Scientist: The target is the Zn(2)-C6 fungal-type domain-containing protein from Sporormia fimetaria CBS 119925.

Target sequence: MPKVPSSSSTNRRLSLASFIDDFGDTMPVPCRNCRVAGLSCRVHVRSGRCNECNRKNLRNCNIRISENEWAAIRDEKNRLQARLDELRQKEEEMRKEKQEIQEALRVNAEKAAEAIAVEDASLTLLEQQEGTVAPSDGLALSPFTWSAMSGFGDEVWAAGVPEYLGDPRVGSGGTVPTSGDNS

Starting minibinder: SSLSKAERLSKLMEMMAFYNEIKQELEAAEDEEADDAGAENFDDMSPKGQNKFLIPYMDDIFREELPKL

Backbone model:
Amino acid sequence: MPKVPSSSSTNRRLSLASFIDDFGDTMPVPCRNCRVAGLSCRVHVRSGRCNECNRKNLRNCNIRISENEWAAIRDEKNRLQARLDELRQKEEEMRKEKQEIQEALRVNAEKAAEAIAVEDASLTLLEQQEGTVAPSDGLALSPFTWSAMSGFGDEVWAAGVPEYLGDPRVGSGGTVPTSGDNS
Amino acid sequence: SSLSKAERLSKLMEMMAFYNEIKQELEAAEDEEADDAGAENFDDMSPKGQNKFLIPYMDDIFREELPKL
Repeated sequence: MPKVPSSSSTNRRLSLASFIDDFGDTMPVPCRNCRVAGLSCRVHVRSGRCNECNRKNLRNCNIRISENEWAAIRDEKNRLQARLDELRQKEEEMRKEKQEIQEALRVNAEKAAEAIAVEDASLTLLEQQEGTVAPSDGLALSPFTWSAMSGFGDEVWAAGVPEYLGDPRVGSGGTVPTSGDNS
Repeated sequence: SSLSKAERLSKLMEMMAFYNEIKQELEAAEDEEADDAGAENFDDMSPKGQNKFLIPYMDDIFREELPKL
């Protein structure tokens, strides 16, 4: 009949309490001792008492769940946790894909801006040449050049190189919003 | 669980060290008998009885937690 626990027995009891802290399950209804103290009540099926009752060496930890009920609760917890882990993986994959698409959009916008700047520079240079060209016209100006002077915004149609130019398909069409962003 | 993956691993390693100590104590006490009839809680058990109680408990935790790492 042990009357006074040894230091080794106290160490084992505190270790058990700590393992229940770390790896046990929170009771939906705390034992009376935990409820009165306002503490979280954690239990493992083999622990006999909750974490706090083991720590404080309290008798009468009123946890009345059969071993079968505990096994079912533990199995359900493990199943739900595995599902949460799967969902977290999917969230991370979606976050990475979203970031990749956002970067691709940024790069595409830079390409479009560069193409516009190159076109503007070419048009400016062409306008300068027309302003300084002597009337002697050994150069055949293409119809495309004349169309460009007459106005942007019109369907400058027919003439020139219509596969132009900042074809959005080349630069932006790759971000089709199908699949991969949800779920 | 509020524990990070590294914290969970560290706690499992601490438990494994304690587990090995308990196994060694049980081997050293192999010839002894634990008379825990009438023990109502953990502290009423003999030291050998306490160790024999802890082993299957820690086995269950290892079985449940190691695959999650």

Colleague: All structures here, and all judgments of whether binding rises, falls or holds, are computed rather than measured.

Scientist: Suppose the binder takes K to Y at position 11 and F to W at 53. Is that an upgrade?

Colleague: No, a predicted downgrade, so the starting design remains our reference, the best so far. K11, in the first helix, forms a salt bridge with target D22, which neutral tyrosine cannot keep. F53, in the second helix, rests against target S47. The variant has no reliable pose to show new contacts.

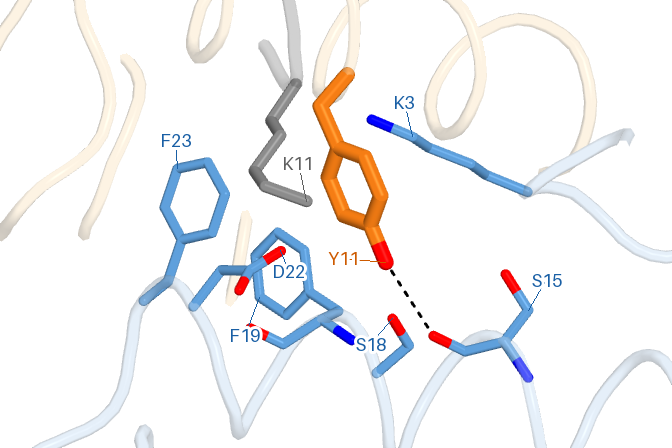
K to Y at binder position 11 near target D22, with old side chains gray, new ones orange and target residues blue. Dashes in these pictures mark polar contacts in a single prediction; the text counts only contacts that most of the models share.

Scientist: Is F to W at 53 with M to Q at 58 better, worse or the same?

Colleague: Far worse, by prediction, with an uncertain pose. M58 touches target F19, and polar glutamine may suit that ring poorly. Both losing variants contain W53, but neither isolates it.

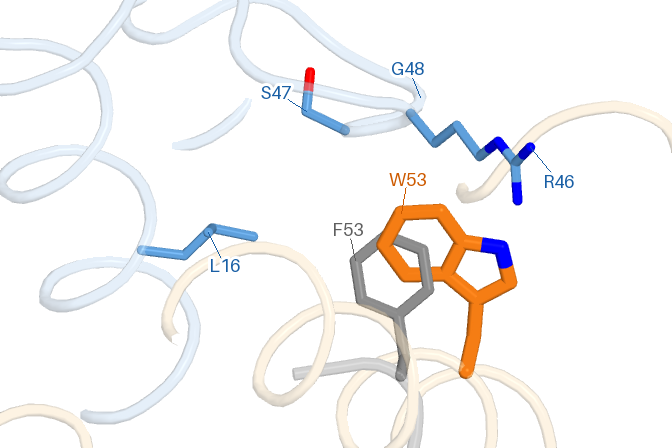
F to W at position 53, beside target R46, S47 and G48.

Scientist: Following D to K at 43 and M to I at 58, how does the binder compare?

Colleague: It is expected to bind far worse and cannot be placed reliably. D43, in the loop, pairs with target R13 and hydrogen-bonds to target N57. Lysine may repel that arginine, while branched isoleucine could fit target F19 differently.

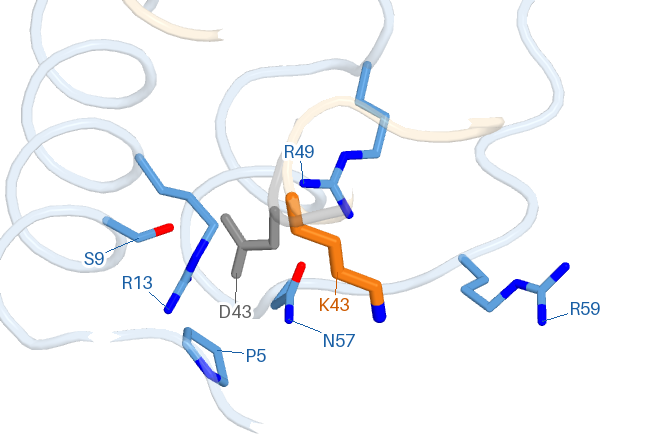
D to K at position 43, overlaid on the earlier pose near target R13 and N57.

Scientist: Would I to V at 22 with E to R at 65 be an upgrade?

Colleague: No, a computed downgrade. I22 only grazes target R12, and E65 lies against target F23. One side chain shrinks and the other reverses charge, but without a trustworthy pose the cause is unclear.

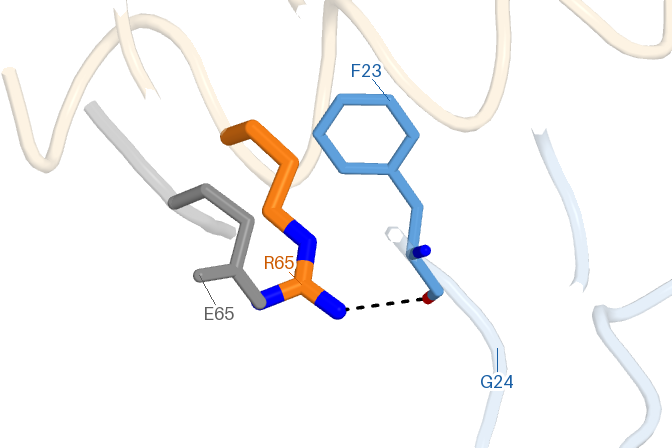
E to R at position 65, near target F23 and G24.

Scientist: Is K to F at 11 with E to M at 65 better, worse or the same?

Colleague: Far worse in the prediction, with placement unresolved. Methionine might seem suited to target F23, but this pair also removes the charge that meets target D22. That loss could matter for both aromatics tried at 11.

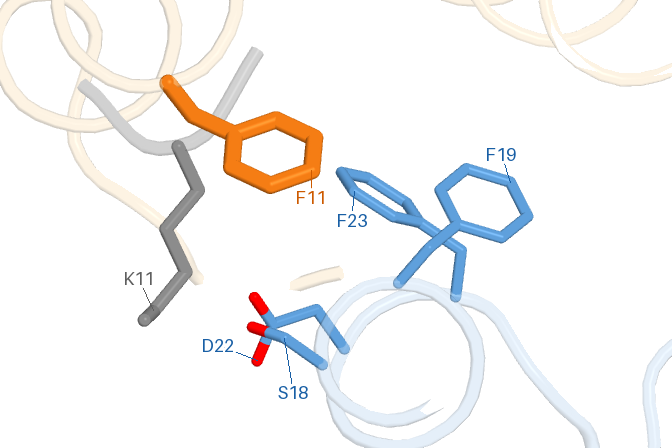
K to F at position 11, near target F19, D22 and F23.

Scientist: How does it compare after M to I at 15 and D to Q at 60?

Colleague: It is modelled to bind worse, without a dependable pose. M15 reaches target F19 and F23, and D60 forms a salt bridge with target R46. Either the flexible reach or the charge may be missed.

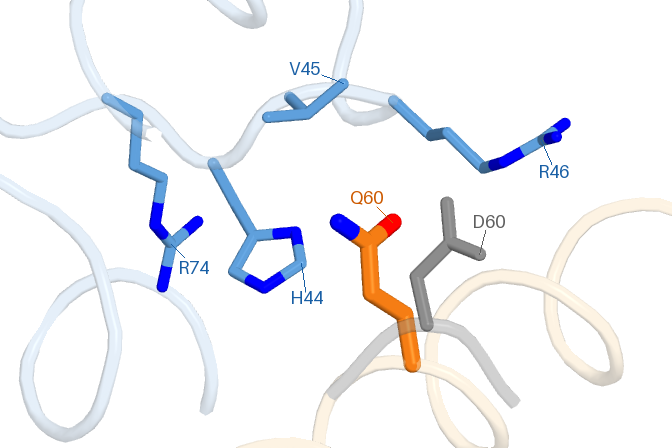
D to Q at position 60, near target H44 and R46.

Scientist: Suppose we swap F to S at 18 and D to Y at 44. An upgrade?

Colleague: No, a predicted downgrade, and the new contacts are uncertain. F18 covers target R12, S15 and F19, probably too much surface for little serine. Loop residue D44 has no stable contact to lose.

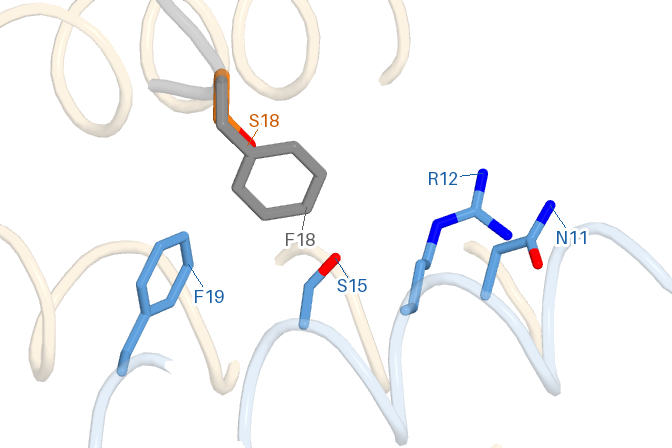
F to S at position 18, near target R12, S15 and F19.

Scientist: Is F to L at 42 with M to A at 45 better, worse or the same?

Colleague: Far worse, computationally, with no convincing placement. F42 nestles against target R12, R13 and L16, and leucine lacks its flat face. M45 makes no lasting target contact, though it might support the loop.

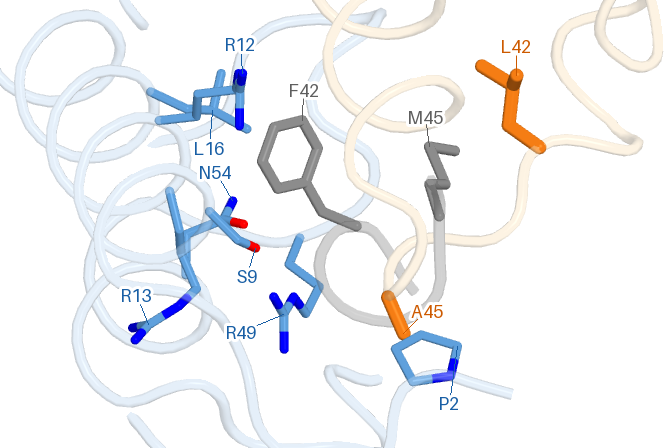
F to L at position 42 and M to A at 45, overlaid on the earlier pose near target R12, R13 and L16.

Scientist: Following F to W at 18 and F to Y at 42, how does it compare?

Colleague: Predicted binding is worse, and the pose is doubtful. Both remain aromatic beside target R12, but grow. With smaller replacements also losing, these sites may prefer phenylalanine's shape, though no mutation stands alone.

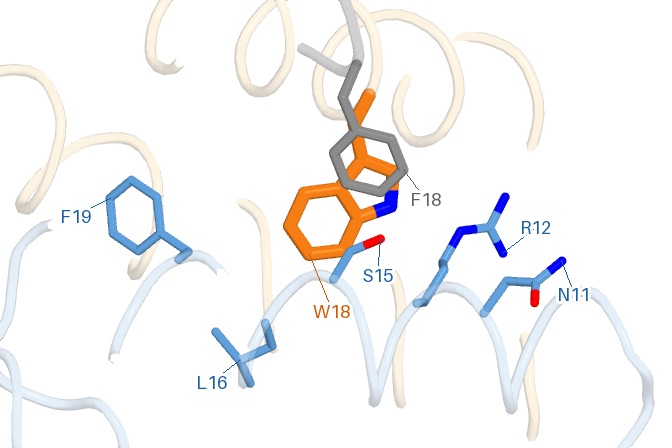
F to W at position 18, near target R12, S15 and F19.

Scientist: Would F to Y at 53 with Y to F at 57 be an upgrade?

Colleague: Yes, a large predicted upgrade, and this becomes the reference. Y53 trades contact with target S47 for hydrogen bonds to the target backbone at R46, S47 and G48. F57 gives up a hydrogen bond to target I20's backbone, but keeps target L16, F19, H44 and R46 and adds close contact with I20 and S47. That partly hydrophobic patch may prefer a plain ring, though either mutation could drive the gain. Binder F18 loses touch with target R12.

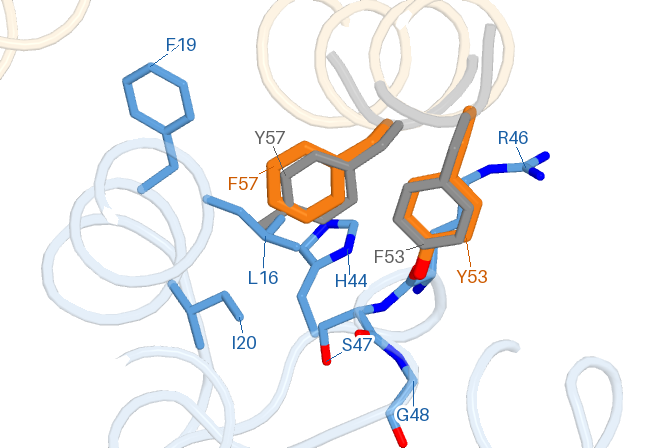
Y to F at position 57 and F to Y at 53, among target L16, F19, I20, R46 and S47.

Scientist: Is L to E at 12 with Q to R at 50 better, worse or the same?

Colleague: Far worse than the new reference, by prediction, and its position is unsettled. Binder L12 touches target F23, and Q50 hydrogen-bonds to target S9 and R12. A charge beside the ring and an arginine facing an arginine are both plausible costs.

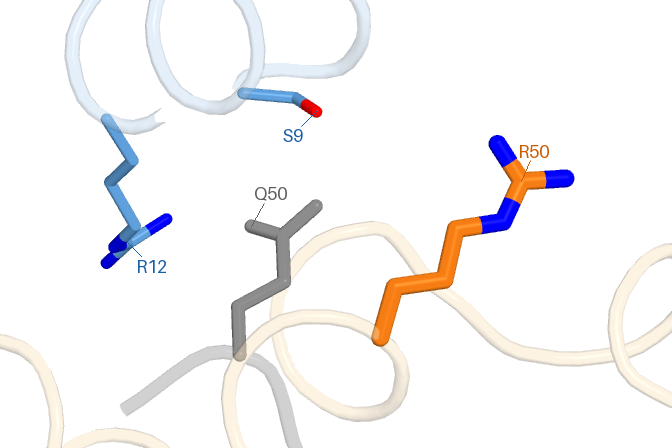
Q to R at position 50, overlaid on the earlier pose near target S9 and R12.

Scientist: How does it compare following D to M at 43 and P to M at 47?

Colleague: It is expected to bind worse. M43 touches target S9, R13 and N57 but loses aspartate's salt bridge and hydrogen bonds to them. Where P47 skims target R12, M47 meets S8, S9 and R12. Binder F18 regains target R12, while Q50 loses its hydrogen bond there. Added nonpolar contact apparently fails to repay the polar losses.

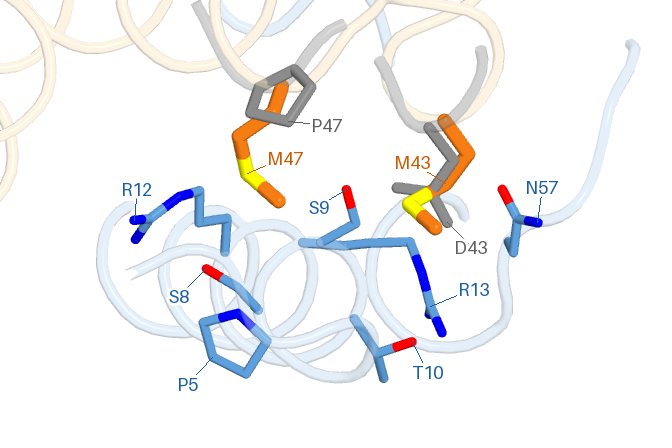
D to M at position 43 and P to M at 47, near target S9, R12, R13 and N57.

Scientist: Suppose E to Q at 25 and Y to H at 53. An upgrade?

Colleague: No, more of a wash in the prediction, so the reference stays. Q25 replaces a salt bridge to target R12 with a hydrogen bond, H53 keeps only the backbone bond to target R46, and F18 regains target R12. The lost bonds may be dispensable.

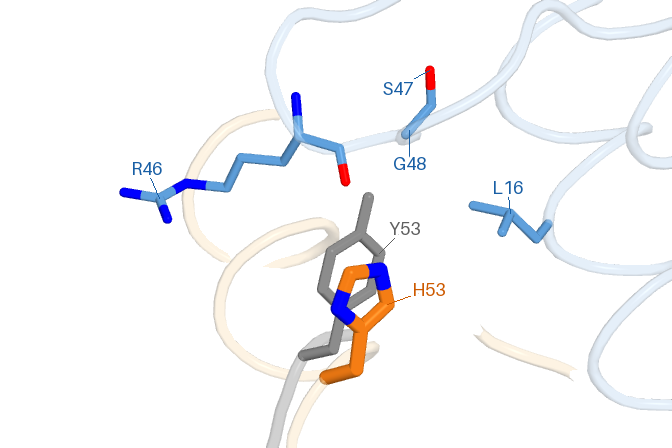
Y to H at position 53, beside target R46, S47 and G48.

Scientist: Is N to K at 51 with Y to F at 53 better, worse or the same?

Colleague: Far better, as computed, and both mutations carry forward. F53 loses the backbone bonds and again rests on target S47. K51 replaces a hydrogen bond to target R12 with side-chain contact, despite their like charges. Binder F18 and I22 gain contact with that arginine, while E25 loses its salt bridge and Q50 its snug fit there. D43 gains a salt bridge to target R49. Rearrangement around target R12 may help, but the contacts don't fully explain the gain.

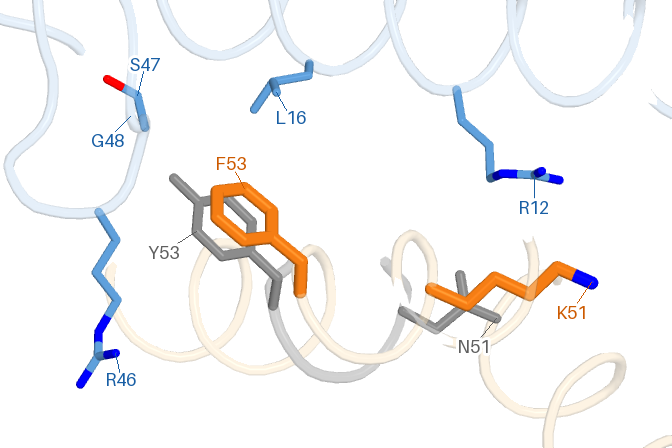
Y to F at position 53 and N to K at 51, near target S47 and R12.

Scientist: Following D to F at 60 and I to H at 61, how does it compare?

Colleague: It is predicted to bind far worse, with no credible pose. Like glutamine earlier, F60 cannot form the salt bridge to target R46. I61 fits against target F23 and H44, where more polar histidine may sit badly.

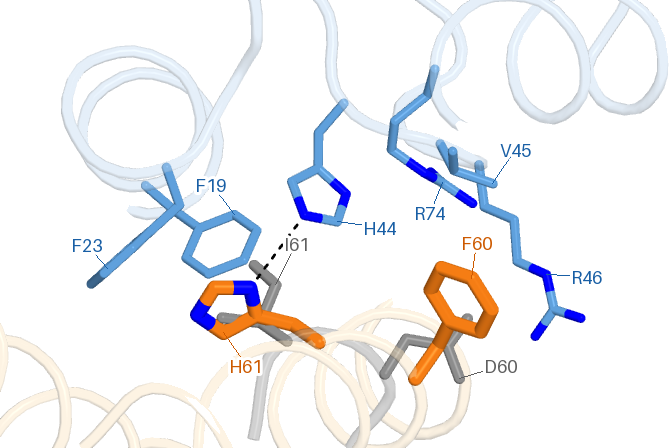
D to F at position 60 and I to H at 61, near target F23, H44 and R46.

Scientist: Which design is best overall?

Colleague: The one from step 14, predicted to bind far better than the start, with a confident interface. It differs only by N to K at 51 and Y to F at 57.

Final sequence: SSLSKAERLSKLMEMMAFYNEIKQELEAAEDEEADDAGAENFDDMSPKGQKKFLIPFMDDIFREELPKL

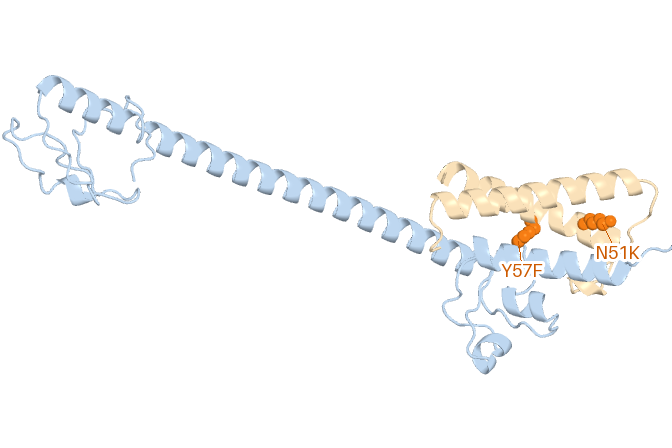
The final complex, target pale blue and binder pale orange, with changed side chains as orange spheres.

Scientist: What does this target want from a binder?

Colleague: The predictions favor nonpolar cover for target L16, F19, I20 and F23, supplied by binder L12, M15, L54, F57 and I61, with F18 and F42 against target R12. They favor acids at binder 43 and 60 facing target arginines, Q50 for hydrogen bonds, and K51 together with F53, whose site seems not to need backbone bonds. They discourage removing those acids, resizing F18 or F42, putting aromatics at 11 or tryptophan at 53, and making hydrophobic contacts polar. Since mutations always come in pairs, each single-position preference is an inference.